Designing a nanobody against a Chitinophaga CHRD domain-containing protein

How can a binder grip a surface that mixes greasy side chains with hydroxyl groups and charges? Covering the nonpolar parts is favorable, but any polar group stripped of water needs a new partner. That is the problem posed by this site, a set of strands and loops on a CHRD domain-containing protein from Chitinophaga.

The target sequence, possibly one domain of the protein: MQKLLLLLLATYLVCSSCSKYKDDSQRRKFVSMMLDSSFIIGEDPKAVVTYADPSEENPAGFPTLLVSGFSYNKLYYTFSITSTDSLLHPGTYVSGMSGNALTLLDSSSHILSANADQGAFSLTILSVKDSTVQGEFTATLVNETSGESHQLQRGAFRTNFSRQ

The starting nanobody: QVQLQESGGGLVQAGGSLRLSCAKSGRGYFIQMMGWFRQAPGKEREFVAAIQGIVRSNNYADSVKGRFTILRDKGMNTAYLQMNSLEPEDTAVYYCAASRFDIESDEMFDFWGQGTQVTVSS

A model of the two together, with the target as the first chain:
């Protein structure tokens, strides 16, 4: 019932006259964003959800989503979200927690980051179904060398993930 | 900031075994790769082994393949180096290293431990 409802909502948003997808795992996998004024997109990100033992950084041992990949213009991206309970759920996650971070590495080895120490990262998981997660994100990234701020807007992703 | 602390070093006879441990503490970043490097007296620091989280791959220097095994816990909070069939040329200070990137390159390791001495006697 919930899978059918989400499929209907997804197909309605993409194509109001037809339903092309029966299962979220069949949809395109990508990460996209507007970094300052530049549109950036990559296909087929790598992703895992890990259920770690408790630690100082994650005392409850809650699951963490890790996503990384390259854009077509050679930007390396990586982001992580640690859930607030024993399952990865739809909801909004912010960089105030040490496990919630976004880092970009450009082809000139400049590092832009948003984490608990600098910048701001907000990610909303829209759905988790069929070993597929999708969401949207925004950030204020800090160049780790210069200290300059960069704005990330209209971040979006969909990825299959494996469990560890 | 992320901090790394090695343990398990010491003196061992040739042919023996040691297991090194590296514990991660601190916050701000999720670690996606951990590795081991070593530096013998008068030599440059060299790569030994690395283990990645997302790609799920282990890589070894040719000189240690088949003798050393890198291991990790599920959360990448602890890495281990199981060293078997130790030889006198394995004598070195062993350094734990960590990266927030899942890219295999010496230049991408952001965090380093202080090192632990391994001495292999004849």
């Amino acid at each position: 019932m919930q899978k059918l409802l989400l499929l209907l909502l997804a197909t309605y948003l993409v194509c109001s006259s037809c339903s092309k997808y029966k299962d979220d795992s069949q949809r395109r996998k990508f990460v996209s964003m507007m970094l300052d004024s530049s549109f950036i997109i990559g296909e087929d990100p790598k992703a895992v959800v890990t259920y770690a033992d408790p630690s100082e950084e994650n005392p409850a041992g809650f699951p963490t989503l890790l996503v990384s990949g390259f854009s077509y213009n050679k930007l390396y991206y990586t982001f992580s979200i640690t859930s607030t309970d024993s399952l990865l759920h739809p909801g909004t996650y912010v960089s105030g927690m040490s496990g919630n971070a976004l880092t970009l590495l450009d082809s000139s080895s400049h590092i832009l980051s948003a984490n608990a120490d600098q910048g701001a990262f907000s990610l909303t998981i829209l759905s988790v179904k069929d070993s597929t997660v999708q969401g949207e994100f925004t950030a204020t990234l800090v160049n780790e060398t210069s200290g300059e701020s960069h704005q990330l807007q209209r971040g979006a992703f969909r990825t299959n993930f494996s469990r560890q | 900031q992320v901090q790394l602390q090695e343990s398990g070093g010491g003196l061992v006879q040739a042919g023996g075994s040691l297991r090194l441990s590296c514990a991660k503490s601190g916050r701000g970043y999720f670690i996606q790769m951990m590795g081991w490097f070593r530096q013998a007296p008068g030599k440059e620091r060299e790569f030994v082994a690395a283990i990645q989280g997302i790609v799920r791959s282990n890589n070894y220097a040719d000189s240690v393949k088949g003798r050393f095994t890198i291991l990790r816990d599920k959360g990448m909070n602890t890495a281990y180096l199981q060293m078997n069939s130790l030889e006198p040329e394995d004598t070195a200070v062993y350094y734990c290293a960590a990266s927030r990137f899942d890219i295999e390159s010496d230049e991408m390791f952001d965090f380093w431990g202080q090192g632990t001495q391994v001495t292999v006697s004849s």

Every structure and every effect on binding described here is computed, not measured. Numbering runs sequentially along each chain, without an antibody scheme. Substitutions are always in the nanobody, mostly in its binding loops, CDR1, CDR2 and CDR3. Each trial modifies the running best, initially the starting design, and is compared with it.

1. What does Arg100Tyr do in CDR3, where the arginine forms a salt bridge with the target's Glu144? Predicted binding is reduced, and the substitution is dropped. No reliable bound structure emerges, but a neutral tyrosine cannot pair charges with glutamate, which is a likely cost.

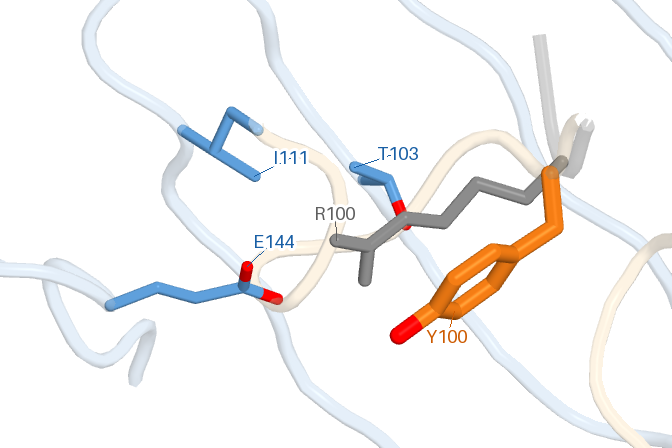
Arg100Tyr overlaid on the earlier pose near Thr103, Ile111 and Glu144, with the old side chain gray, the new one orange and target residues blue. In every panel, a dashed line is a polar contact in that particular model; a bond that most other predictions lack is treated as absent in the text.

2. How do Tyr29Pro, Arg56Phe and Arg100Gln fare together? Tyr29 in CDR1 packs against and hydrogen-bonds to the target's Asn115, Arg56 in CDR2 grazes its Gln164, and Arg100 pairs with its Glu144. Computed binding goes down, so the starting design stays. The placement is uncertain; losing Arg100's charge may matter again, though proline could also distort CDR1.

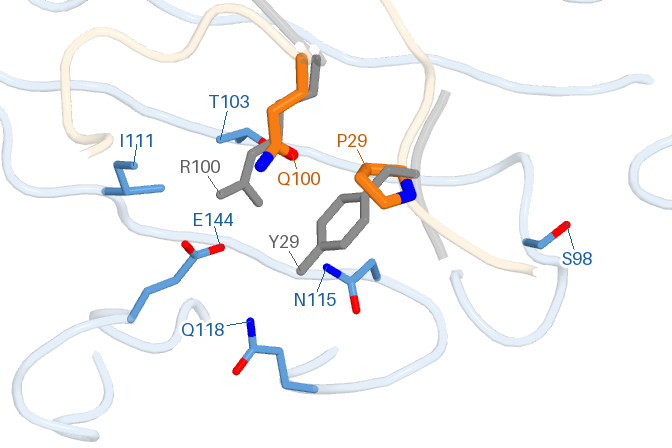
Tyr29Pro and Arg100Gln overlaid on the earlier pose near Asn115 and Glu144.

3. What about Gly28Arg in CDR1 with Arg56Lys in CDR2, where the old residues only brush the target's Glu57 and Gln164, respectively? The modelled interface deteriorates, and neither is kept. With no dependable pose, the contacts offer no explanation.

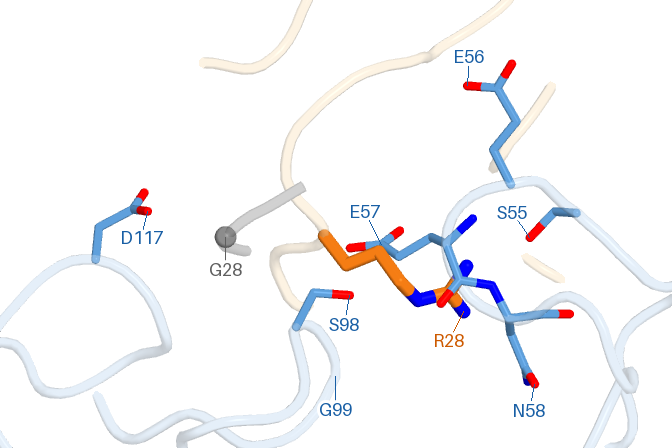
Gly28Arg overlaid on the earlier pose near Glu56, Glu57 and Asp117.

4. What follows from Val55Asp in CDR2 and Asp102Gly in CDR3? Val55 scarcely reaches the target's Lys46, while Asp102 hydrogen-bonds through its backbone to the target's Tyr76. Predicted binding is greatly improved, making this the running best. Asp55 forms a salt bridge with Lys46, and Gly102 keeps the backbone bond, which needs no side chain. The new charge pair and a freer CDR3 could each help; this trial cannot separate them.

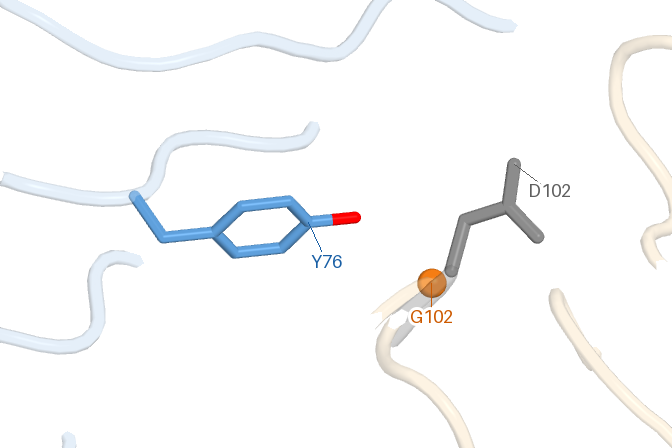
Asp102Gly beside the target's Tyr76.

5. What happens with Phe30Ile in CDR1, where the ring rests on the target's Leu66? The modelled interface improves, and Ile30 is carried forward. It packs against the target's Ser80 and Ala101 instead, and framework Lys24 regains a salt bridge with the target's Glu57. A compact, branched side chain probably fits these small residues better than a broad ring.

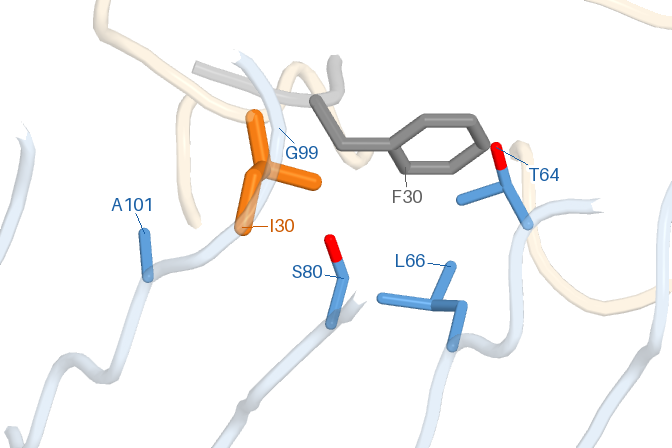
Phe30Ile with Leu66, Ser80 and Ala101.

6. How does the design respond to Arg27His, Tyr29Glu and Phe101Leu? In CDR1, Arg27 bonds to the backbone of the target's Glu56 and lies against Glu57, while Tyr29 skims Glu57 and Asn115. In CDR3, Phe101 packs on the target's Tyr76, Thr103, Leu105 and Ile111. Computed binding falls sharply, and all three are discarded. No convincing pose remains. Leucine may underfill the ring's space, or a more negative CDR1 may repel the target's glutamates.

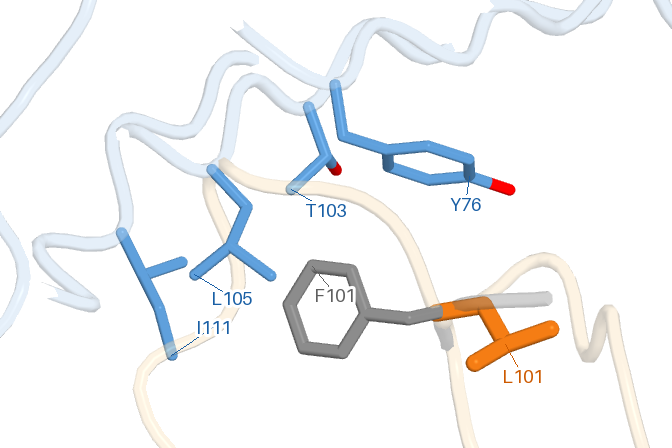
Phe101Leu overlaid on the earlier pose among Tyr76, Thr103, Leu105 and Ile111.

7. What does Ile54Tyr bring to CDR2, where isoleucine packs on the target's Lys46, Ala47, Val48 and Leu66? Predicted binding is reduced, so isoleucine stays. Tyrosine loses Leu66, and the neighboring Asp55 loses its salt bridge. Despite new contacts elsewhere, the bulkier ring seems to seat this loop less well.

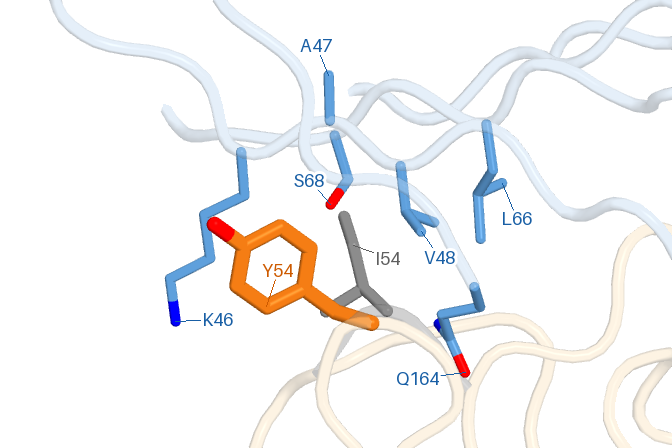
Ile54Tyr with Lys46, Ala47, Val48 and Leu66.

8. What comes of Gly26Tyr and Arg27Thr in CDR1? Gly26 makes a backbone hydrogen bond to the target's Glu56, and Arg27 contacts both Glu56 and Glu57. Predicted binding is essentially unchanged, and the running best stands. Tyr26 keeps the bond and packs on both glutamates, while Thr27 bonds to Glu57 through its backbone. Reliance on main-chain bonds may explain this tolerance.

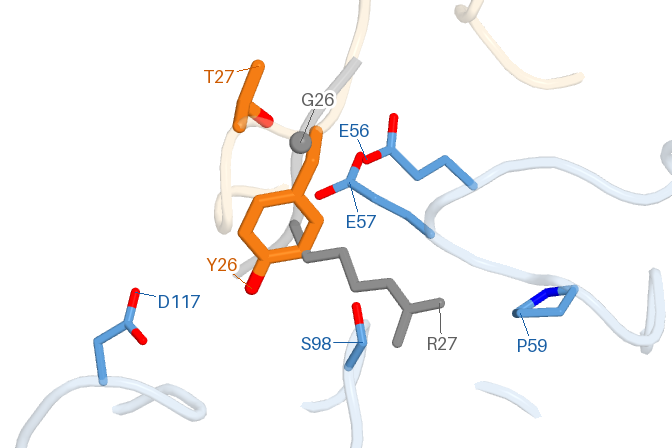
Gly26Tyr and Arg27Thr beside Glu56 and Glu57.

9. Where do Gly28Tyr in CDR1 and Ile103Glu in CDR3 lead? Gly28 lightly touches the target's Ser98, Asn115 and Asp117, and Ile103 packs on its Phe70 and Tyr76. The modelled interface deteriorates badly, and the pair is set aside. Tyr28 reaches the target's Ala116, but Glu103 finds no stable contact and Asp55's salt bridge disappears. Putting a charge against two aromatic rings is a plausible cause, though it is not tested alone.

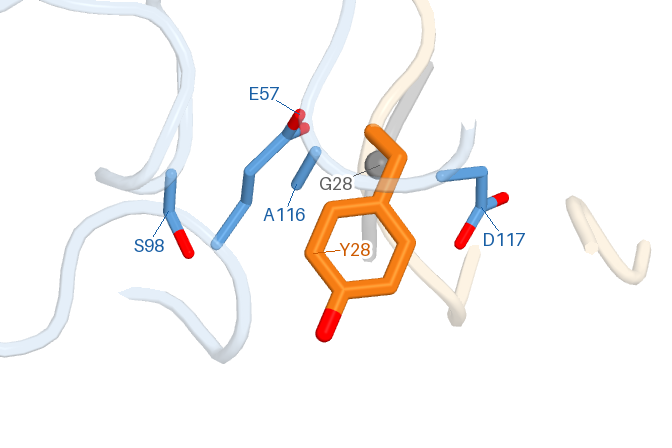
Gly28Tyr near Ser98, Ala116 and Asp117.

10. What is the effect of Gln32Glu in CDR1 with Gly53Ala and Ile54Leu in CDR2? Gln32 packs on the target's Leu66 and Thr78 and hydrogen-bonds to the latter. Gly53's backbone bonds to the target's Gln164, and Ile54 covers its Lys46, Ala47, Val48 and Leu66. Computed binding goes up, and all three join the running best. Glu32 hydrogen-bonds to the target's Ser68, Tyr76 and Thr78, Ala53 keeps the backbone bond, and Leu54 retains its neighbors except Val48. Ile30 also gains the target's Thr78 and Phe79. A carboxylate suits clustered hydroxyls, but the credit cannot be divided. Asp55's salt bridge is lost, so it appears dispensable.

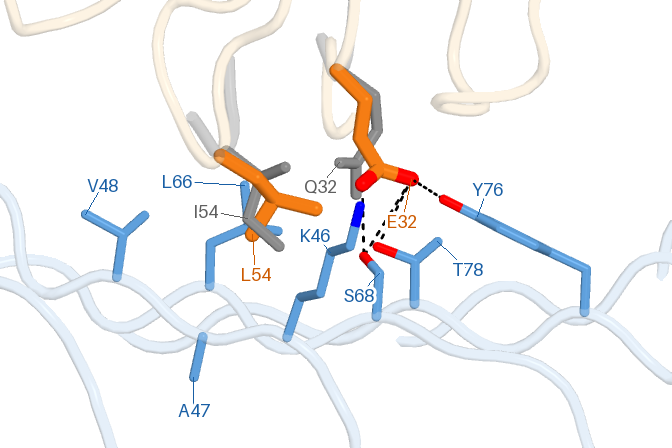
Ile54Leu and Gln32Glu with Lys46, Leu66, Ser68, Tyr76 and Thr78.

11. How does CDR1 take Tyr29Lys, Ile30Trp and Glu32Val? Tyr29 grazes the target's Glu57 and Glu144, Ile30 packs on its Thr78, Phe79, Ser80 and Ala101, and Glu32 bonds to the hydroxyl cluster. Predicted binding is greatly reduced, and none is retained. The complex cannot be modelled with confidence. Tryptophan may be too large, and valine's side chain cannot make glutamate's hydrogen bonds.

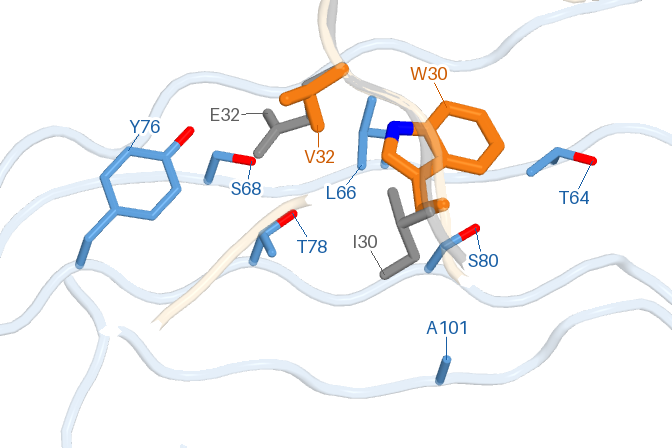
Ile30Trp and Glu32Val overlaid on the earlier pose near Ser68, Tyr76, Thr78 and Ser80.

12. What if Gly102Asp alone restores the original CDR3 residue, where glycine's backbone bonds to the target's Tyr76? Computed binding drops steeply, so glycine stays. No trustworthy pose is found. Aspartate was accommodated in the starting design, but here its bulk, charge or backbone preferences seem costly. This suggests that glycine contributed to the gain in trial 4.

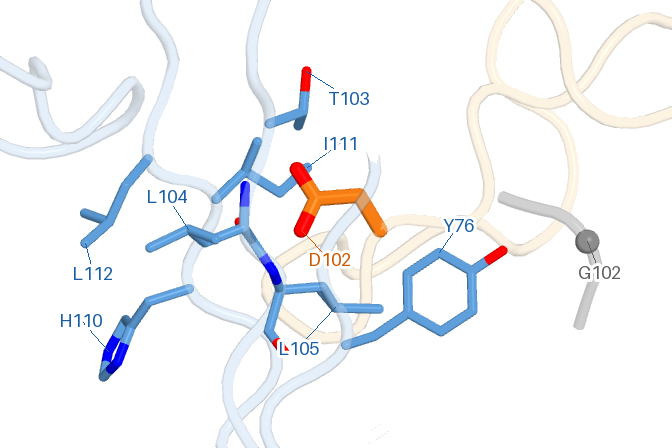
Gly102Asp overlaid on the earlier pose near Tyr76, Thr103 and Leu105.

13. What results from Arg100His, Phe101Ile and Gly102Val in CDR3? Arg100 touches the target's Ile111 and pairs with Glu144, Phe101 lies among its Tyr76, Thr103, Leu105 and Ile111, and Gly102 bonds to Tyr76. The modelled interface deteriorates severely, and the set is rejected. The binding position is unresolved, and the lost charge, lost ring and stiffer backbone are all possible causes.

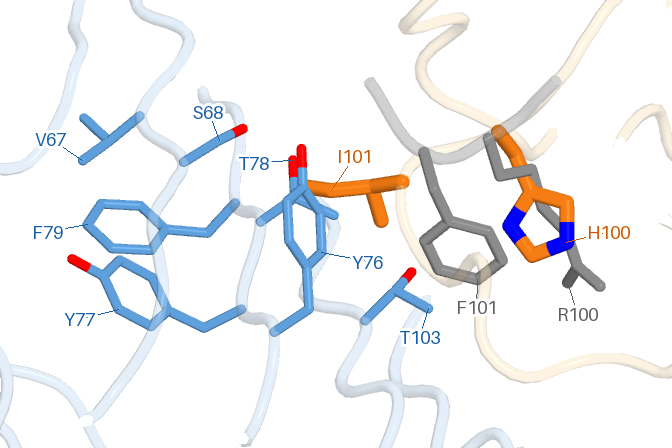
Phe101Ile and Arg100His overlaid on the earlier pose near Tyr76, Thr78 and Thr103.

14. How do Gly28Ile in CDR1 and Gly102Asp and Met108Leu in CDR3 combine? Gly28's backbone now bonds to the target's Glu57 and Asn115, Gly102's bonds to its Tyr76, and Met108 just brushes its Leu105. Computed binding goes down markedly, leaving the running best in place. Again no pose is reliable. Gly102Asp could account for this by itself, so little is learned about the other two.

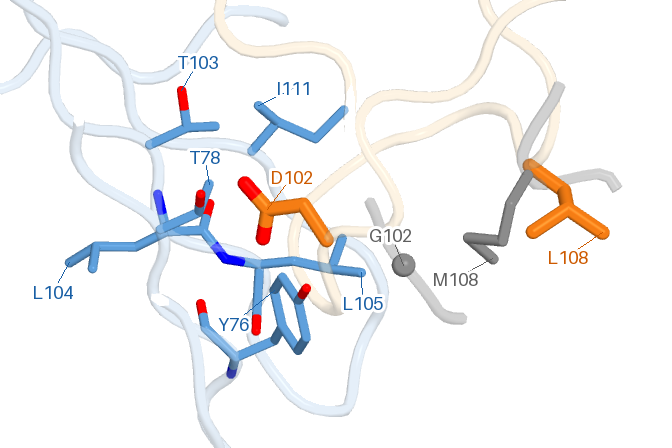
Met108Leu and Gly102Asp overlaid on the earlier pose near Tyr76, Thr103 and Leu105.

15. What do Tyr29His and Glu32Thr in CDR1 do alongside Gly102Arg in CDR3? Tyr29 is marginal, near the target's Glu57 and Glu144, Glu32 bonds to its Ser68, Tyr76 and Thr78, and Gly102 bonds to Tyr76. Predicted binding is reduced, and these substitutions are left behind. His29 remains peripheral, and Thr32 merely packs on Thr78. Arg102 keeps the backbone bond but brings a positive charge near the target's Lys46. Asp55's salt bridge returns, yet Ile103 leaves the target's Phe70 and Tyr76. Lost hydrogen bonds, repulsion and lost packing probably share the blame.

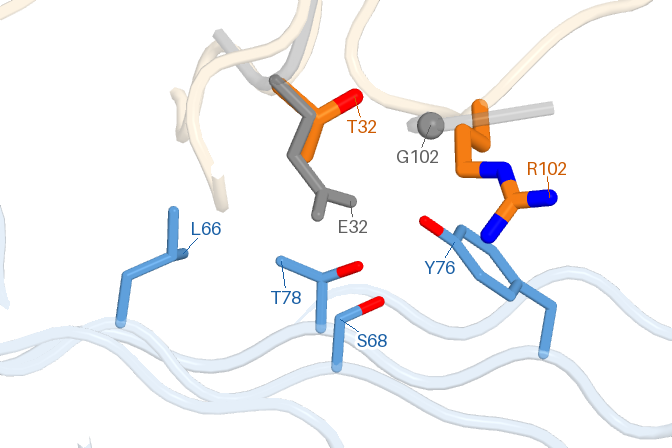
Glu32Thr and Gly102Arg with Leu66, Ser68, Tyr76 and Thr78.

The overall best is the design from trial 10, carrying Phe30Ile, Gln32Glu, Gly53Ala, Ile54Leu, Val55Asp and Asp102Gly. Its interface is modelled with confidence, and its predicted binding is far better than the starting design's.

Its sequence: QVQLQESGGGLVQAGGSLRLSCAKSGRGYIIEMMGWFRQAPGKEREFVAAIQALDRSNNYADSVKGRFTILRDKGMNTAYLQMNSLEPEDTAVYYCAASRFGIESDEMFDFWGQGTQVTVSS

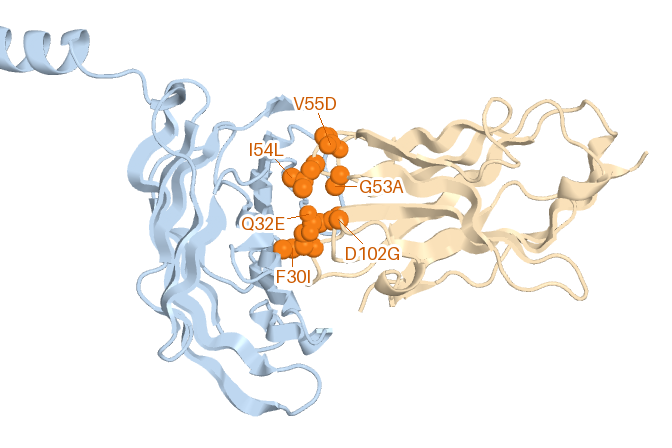
The final complex, with the target pale blue, the nanobody pale orange and side chains that differ from the start as orange spheres.

What does this target want from a binder? The predictions favor a CDR3 gathered around the target's Tyr76, with positively charged Arg100 reaching the target's Glu144, aromatic Phe101 against its Leu105 and Ile111, glycine at 102, and nonpolar Ile103 on its Phe70. They also favor medium-sized aliphatic side chains at binder positions 30, facing Ser80 and Ala101, and 54, facing Ala47 and Leu66. Glu32 suits the target's Ser68, Tyr76 and Thr78 hydroxyls, although its support, like that for Phe101 and Ile103, comes only from combined substitutions. Backbone bonds from binder positions 26, 28 and 53, with framework contacts from Lys24, Arg72 and Lys74, complete the modelled interface. The predictions argue against large rings at 30 or 54, removing the charge at 100 and adding a side chain at 102, and more tentatively against replacing Gly28 or putting a charge at 103.